# Reading a minibinder's interface with thiol peroxidase

The surface our binder covers combines a largely nonpolar stretch of helix with loops bearing charged and aromatic side chains. It belongs to a gammaproteobacterial thiol peroxidase, an atypical 2-Cys peroxiredoxin. Every structure and outcome here comes from computational prediction and an assessment of the modelled interface, with nothing measured.

Target sequence: MQQTKLYGDKISVSGTFPKAGTQAPEFSLCTIDLEEINLSSFAGKKLLLNIFLSVDTPVCATSVQKFNEQVNDDTVVLCISADLPFSASRFCISQGFENITMASFFRSPEFTEDYGVNLNQGRFKGLASRAVIVINEEGLVCYSELVKDISREPNYTGALSALANINFY

Starting binder, 64 residues: PRYTRDDLYDLFYRYAYGEYGPEEVIEILEEMLEEADPDDSSFRYLLRASIEHAERGGERPIFV

A model of the two together, with the target as the first chain:
């Protein structure tokens, strides 16, 4: 049984969180243009999944800003939440973020179970827990972090290091 | 720097458990922002986003 925390209090997370060394699960997500994207949309590219509750909360918004600032253009950064595409679009435009892609599971809620990030109880039921997953050009998970307390930022150094080390022998 | 991310996470915790009122938490966040390293752009962003979140009102914003 997977768990995270909120301010040190255990909260349940359902689904199976992908581990490094495994194939990334399929997904279907909605862009700010209301178009569907899938894992195959990014074949041949490095992919970083930045998963969180909502851009309308400060730690989540900061993770989008951080990856927008720090990730090279050889990697697609997919920022994933339950936010409706309209509000995600407004957030991106207001911030001037150009190096990330917002994606929503609002009409594909199975995403959170498939990726083991489903907050299944309490005030945040139906939202995604905080996680970062790095996926190589062939769809293999190279790094994954289910953040241990959703009030805390993800391990940016760990994720960026994993990206930098893709394809080293 | 005088304040770290761990100090901020501790503030979120203490606020959630009633140690501060909303005006007090804003004052502390503003002090952290004033003292923050001008070159640490993501920490400064987090502090500003937290201040805005607290200022939107409500009796008890949740910092996530």

The binder's first helix meets the target's Tyr7, Arg152 and Glu153. Its third helix lies along the target's helix around Pro58 and Thr62, and its tail reaches the target's Cys60. Each round mutates the binder and compares it with the reference, the best design so far.

## Round 1

Does binding rise after mutating arginine 5 to glutamate, serine 42 to lysine and phenylalanine 63 to histidine?

Prediction: No, it falls sharply.

The variant cannot be placed reliably on the target. Arg5 forms a salt bridge with the target's Glu153, so glutamate would plausibly bring repulsion. Lys42 could likewise repel the target's Lys66. Phe63 hydrogen-bonds to the target's Tyr7 through its backbone, leaving histidine's role unclear.

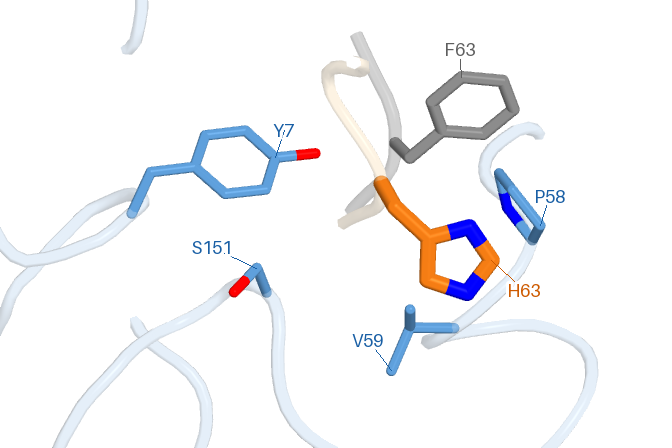
Phenylalanine 63 to histidine near the target's Tyr7 and Pro58, with the old side chain gray, the new one orange and target residues blue. Each close-up shows one of several predicted models, with close polar atoms joined by dashes; some don't hold up in repeat predictions, and the text doesn't count them.

## Round 2

Where does a variant with arginine 5 to phenylalanine, isoleucine 62 to tyrosine and phenylalanine 63 to isoleucine rank?

Prediction: Far below the reference.

Again, no trustworthy pose emerges. Phenylalanine cannot supply Arg5's charge, and tyrosine may fit poorly where Ile62 rests against the target's Arg123 and Phe124. Both rounds alter positions 5 and 63, so we cannot separate their effects.

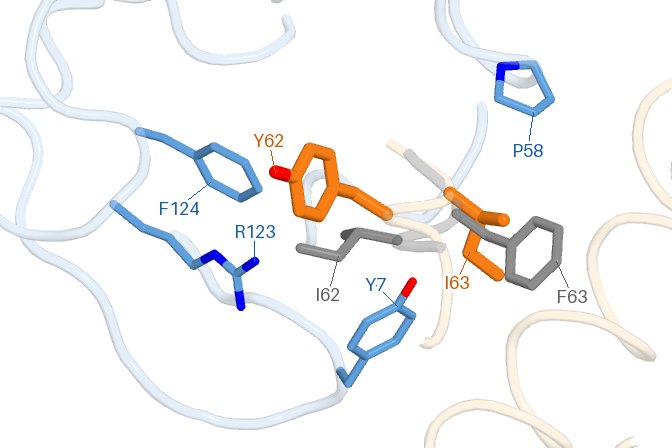
Isoleucine 62 to tyrosine and phenylalanine 63 to isoleucine, near the target's Tyr7, Arg123 and Phe124.

## Round 3

Could tyrosine 45 to arginine, leucine 46 to tyrosine and alanine 49 to serine boost affinity?

Prediction: No, they likely reduce it greatly.

The original side chains cover the target's helix: Tyr45 reaches Ala61, Thr62 and Phe97, Leu46 touches Pro58 and Val59, and Ala49 sits against Pro58. The variant's placement is uncertain, but adding charge and hydroxyls to this largely nonpolar contact probably costs packing.

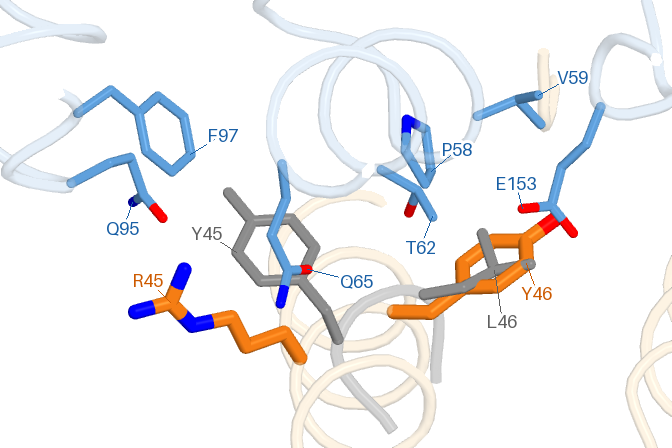
Tyrosine 45 to arginine and leucine 46 to tyrosine, near the target's Pro58, Thr62 and Phe97.

## Round 4

Is binding preserved, improved or reduced by aspartate 6 to proline, tyrosine 9 to phenylalanine and arginine 56 to glutamate?

Prediction: Reduced.

Pro6 gives up the salt bridge to the target's Arg152. Phe9 still leans on the target's Arg152 and Glu153 but loses tyrosine's hydrogen bonds to Glu153. Glu56 drops arginine's bond to the backbone of the target's Asp56. Any of these polar losses could contribute.

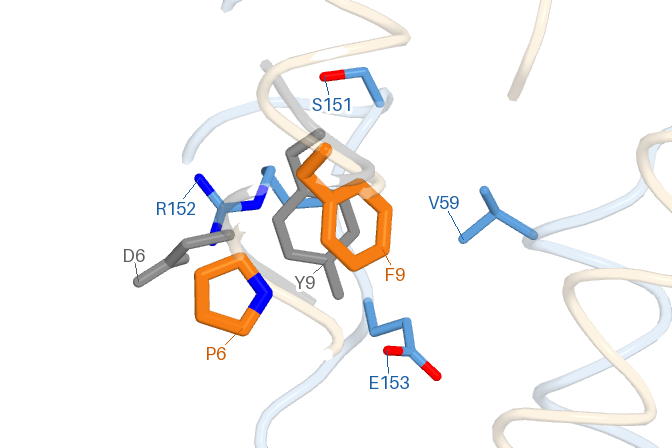
Tyrosine 9 to phenylalanine and aspartate 6 to proline, near the target's Arg152 and Glu153.

## Round 5

Does binding rise with phenylalanine 12 to valine, phenylalanine 63 to valine and valine 64 to proline?

Prediction: No, it falls steeply.

Val12 still touches the target's Tyr7, but the tail rearranges. Val63 loses the backbone bond to Tyr7, and Pro64 trades backbone bonds with the target's Val59, Cys60 and Arg130 for one with Thr57. Proline's restricted backbone and missing amide hydrogen may explain that.

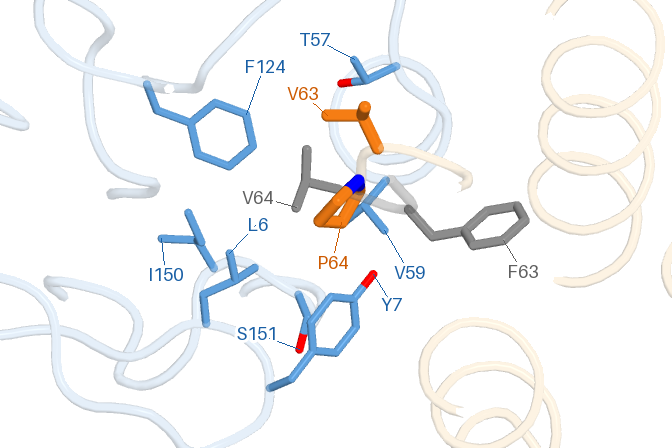
Valine 64 to proline and phenylalanine 63 to valine, near the target's Thr57, Val59 and Ile150.

## Round 6

How do aspartate 6 to glutamate, tyrosine 45 to phenylalanine and leucine 46 to phenylalanine rank together?

Prediction: Above the reference.

Glu6 keeps the salt bridge to the target's Arg152. Phe45 surrenders a hydrogen bond to the target's Gln95 but reaches Phe91. Phe46 covers the same target residues as leucine, including Pro58 and Val59, perhaps more fully. No single mutation can claim the gain, and all three carry forward.

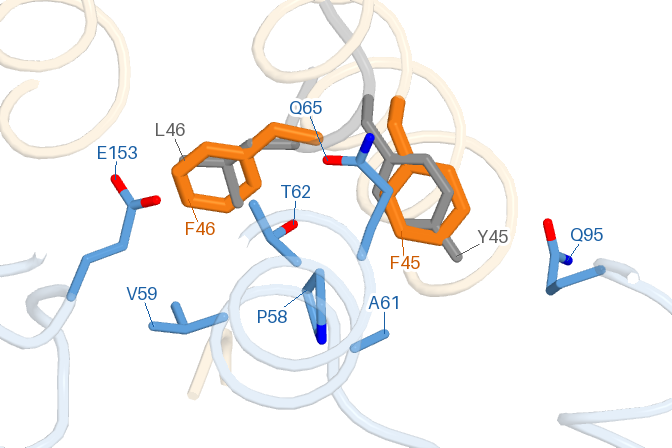
Tyrosine 45 to phenylalanine and leucine 46 to phenylalanine, near the target's Pro58, Thr62 and Gln95.

## Round 7

Could glutamate 23 to aspartate, leucine 29 to isoleucine and serine 42 to asparagine strengthen binding?

Prediction: No, it likely stays about level.

Positions 23 and 29, in the second helix, make no lasting target contact. Asn42 keeps serine's hydrogen bond to the target's Gln65, adds one to Thr62's backbone and touches Lys66. Meanwhile, Phe45 loses the target's Phe91. The reference stands.

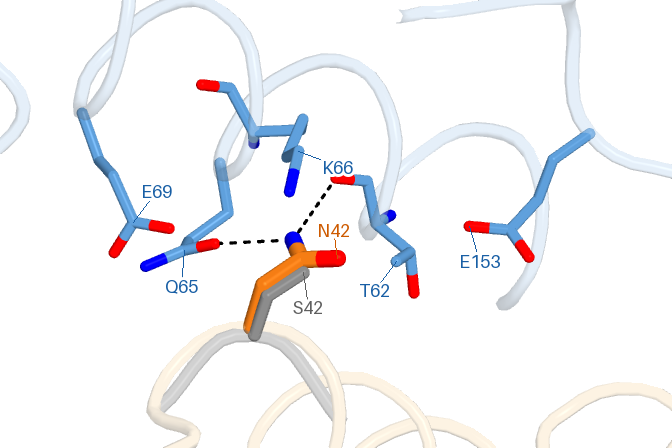
Serine 42 to asparagine, near the target's Thr62, Gln65 and Lys66.

## Round 8

What happens to binding with serine 42 to asparagine, glutamate 55 to glutamine and proline 61 to alanine?

Prediction: It improves.

Asn42 repeats its round 7 contacts, so those alone cannot explain the difference. Neither Gln55 nor Ala61 steadily touches the target, though the binder's Tyr17 now meets the target's Tyr7. Removing a charge or loosening the tail may help indirectly. This becomes the reference.

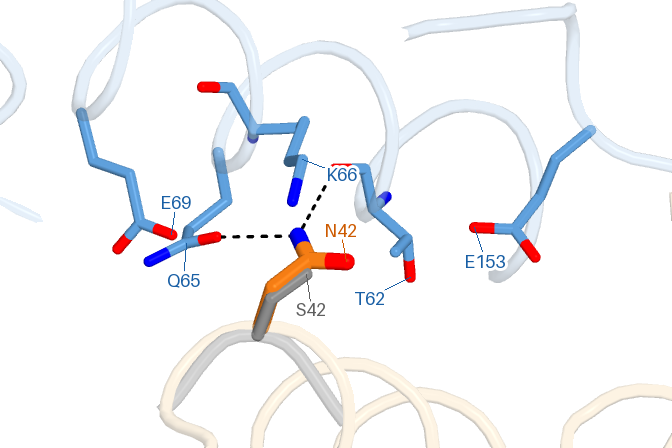
Serine 42 to asparagine, with the target's Thr62, Gln65, Lys66 and Glu69.

## Round 9

Does binding rise after tyrosine 9 to aspartate, phenylalanine 45 to leucine and phenylalanine 46 to isoleucine?

Prediction: No, it drops a long way.

Asp9 gains a salt bridge to the target's Arg152 but abandons Glu153. Leu45 no longer reaches the target's Ala61, Gln95 or Phe97, and Ile46 misses Pro58 and Glu153. The smaller side chains seem to leave too much surface uncovered.

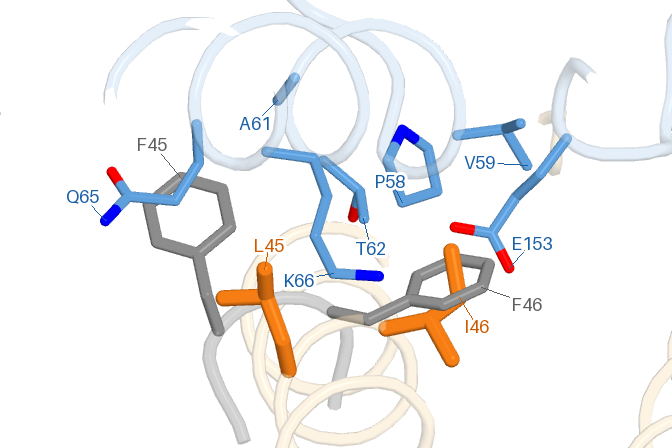
Phenylalanine 45 to leucine and phenylalanine 46 to isoleucine, near the target's Pro58, Ala61 and Thr62.

## Round 10

Where would you rank tyrosine 13 to phenylalanine, serine 41 to asparagine and histidine 53 to phenylalanine?

Prediction: Roughly level with the reference.

Phe13 stays against the target's Tyr7, and Phe53 against Thr57 and Pro58. Hydrogen bonds from position 41 to the target's Glu69 and from position 53 to its Asp56 backbone disappear, suggesting that they are dispensable or compensated. We keep the reference.

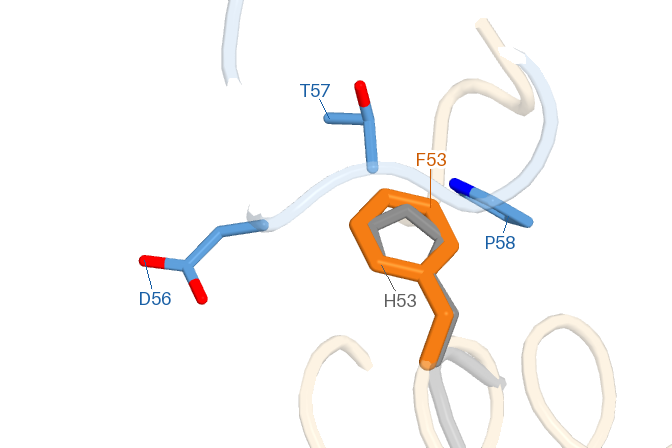
Histidine 53 to phenylalanine, near the target's Asp56, Thr57 and Pro58.

## Round 11

Could phenylalanine 12 to serine, phenylalanine 45 to leucine and phenylalanine 46 to tyrosine tighten binding?

Prediction: No, they likely weaken it severely.

Ser12 gains a hydrogen bond to the target's Tyr7, and Tyr46 retains phenylalanine's partners. But Leu45 touches only the target's Gln65, and the binder's Tyr9 lets go of Glu153. Those losses probably outweigh the new bond.

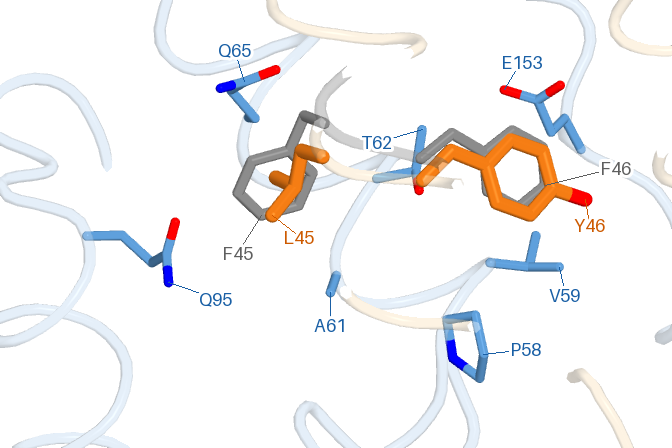
Phenylalanine 46 to tyrosine and phenylalanine 45 to leucine, near the target's Pro58, Thr62 and Gln65.

## Round 12

Is binding preserved, improved or reduced by arginine 5 to tyrosine, tyrosine 13 to asparagine and phenylalanine 46 to leucine?

Prediction: Reduced.

Tyr5 merely grazes the target's Glu153, forfeiting the salt bridge, and Leu46 no longer reaches that glutamate. Asn13 still touches the target's Tyr7. A looser hold around Glu153 is a reasonable explanation, although Asn42 gains a hydrogen bond there.

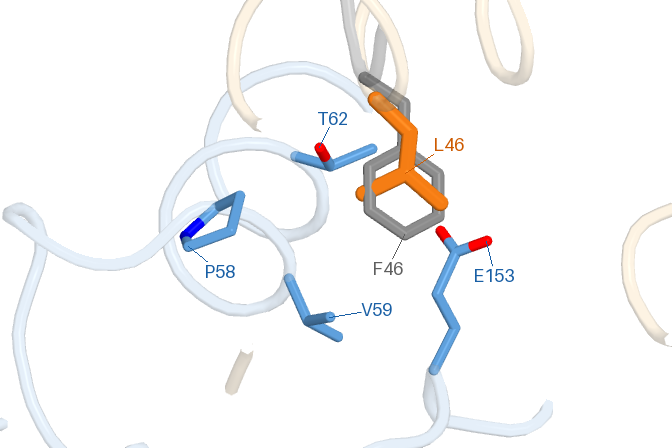
Phenylalanine 46 to leucine, near the target's Pro58, Val59 and Glu153.

## Round 13

Does binding rise with tyrosine 13 to aspartate, phenylalanine 46 to tryptophan and alanine 49 to leucine?

Prediction: No, it falls markedly.

Asp13 leaves the target's Tyr7 and pairs with Arg152, while the binder's Glu6 loses that salt bridge. Trp46 keeps phenylalanine's partners, and Leu49 adds the target's Ala61. Extra bulk may crowd the helices, but the contacts do not settle the cause.

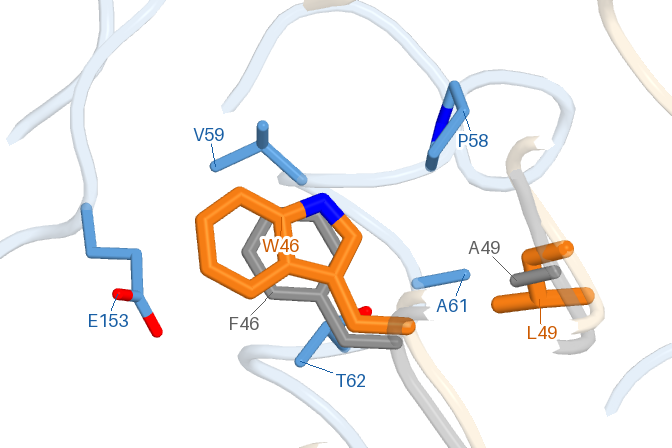
Phenylalanine 46 to tryptophan and alanine 49 to leucine, near the target's Pro58, Val59 and Ala61.

## Round 14

How does a variant with phenylalanine 12 to glycine, tyrosine 15 to phenylalanine and glycine 57 to leucine rank?

Prediction: Above the reference.

In the reference, Phe12 only brushes the target's Tyr7 and Val59. Gly12 hydrogen-bonds to Tyr7 through its backbone, perhaps because losing the ring allows a closer approach. Phe15 and Leu57 make no steady target contact but could affect the fold. All three carry forward.

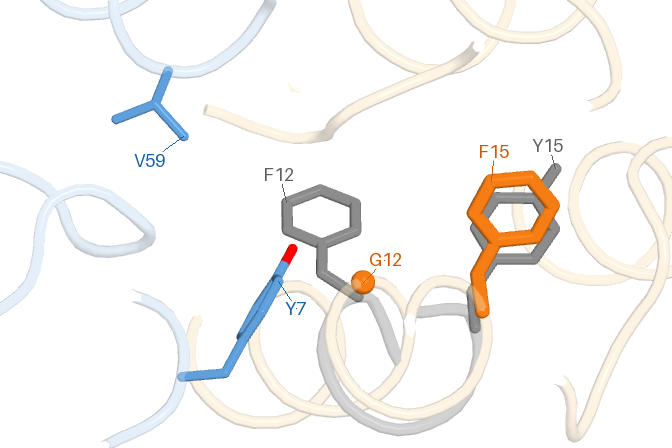
Phenylalanine 12 to glycine and tyrosine 15 to phenylalanine, with the target's Tyr7 and Val59.

## Round 15

Could tyrosine 9 to leucine, histidine 53 to asparagine and arginine 56 to histidine boost affinity?

Prediction: No, they likely reduce it greatly.

No dependable pose is found. Leucine cannot reproduce Tyr9's hydrogen bonds to the target's Glu153, and asparagine lacks the ring that His53 lays against Thr57 and Pro58. Arg56 hardly touches the target by now, making it a weaker suspect.

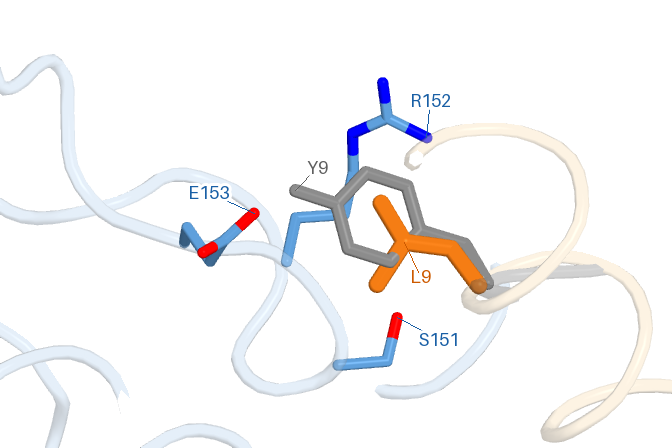
Tyrosine 9 to leucine, laid onto the earlier design's pose, near the target's Arg152 and Glu153.

## Round 16

How does binding respond to arginine 5 to glutamine, phenylalanine 45 to tyrosine and phenylalanine 46 to glutamine?

Prediction: It is greatly reduced.

Gln5 loses the salt bridge to the target's Glu153, and Tyr9 detaches from that residue too. Tyr45 regains its bond to the target's Gln95 but misses Phe97, while Gln46 touches only Thr62. Charge pairing and nonpolar packing appear to suffer together.

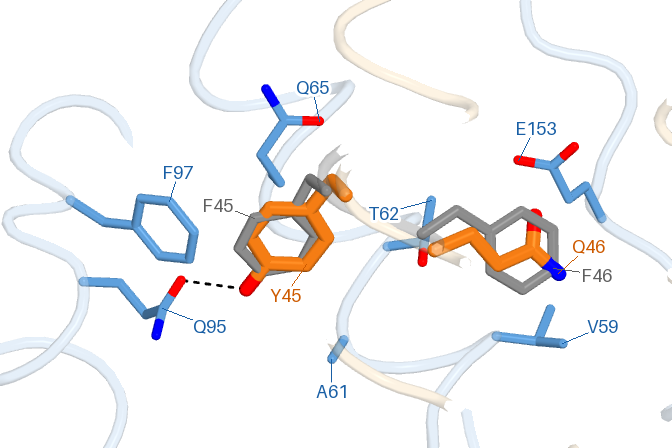
Phenylalanine 45 to tyrosine and phenylalanine 46 to glutamine, near the target's Val59, Thr62 and Gln95.

## What does this target want?

The best design combines the mutations of rounds 6, 8 and 14. It is predicted to bind far better than the start, with a confidently modelled interface.

Final binder: PRYTREDLYDLGYRFAYGEYGPEEVIEILEEMLEEADPDDSNFRFFLRASIEHAQRLGERAIFV

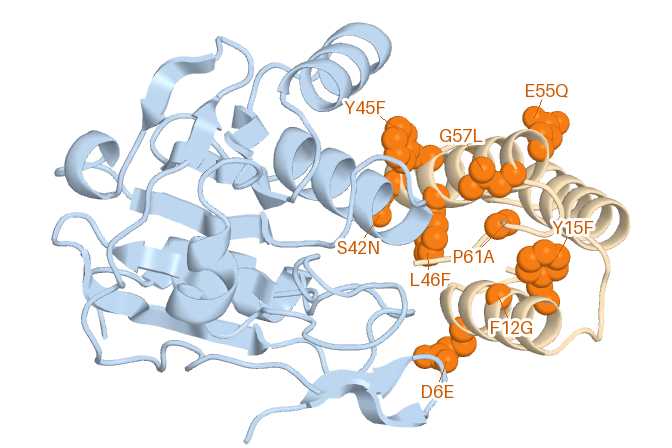
The whole final complex, with the target pale blue, the binder pale orange and side chains that differ from the start as orange spheres.

Because the mutations came in groups, each preference is an inference. On the third helix, the predictions favor phenylalanines at 45 and 46 covering the target's helix, a small residue at 49, and a ring at 53 against the target's Pro58. Asparagine fits at 42, though its own benefit is unproven.

On the first helix, they favor Arg5 and Tyr9 holding the target's Glu153, an acidic residue at 6 facing its Arg152, and Gly12 with an aromatic residue at 13 beside its Tyr7. In the tail, they favor keeping Val64, whose backbone bonds to the target's Val59 and Cys60.

They disfavor removing Arg5's charge or Tyr9's hydroxyl, putting smaller or more polar side chains at 45 and 46, enlarging 46 and 49 together, and introducing proline at 6 or 64.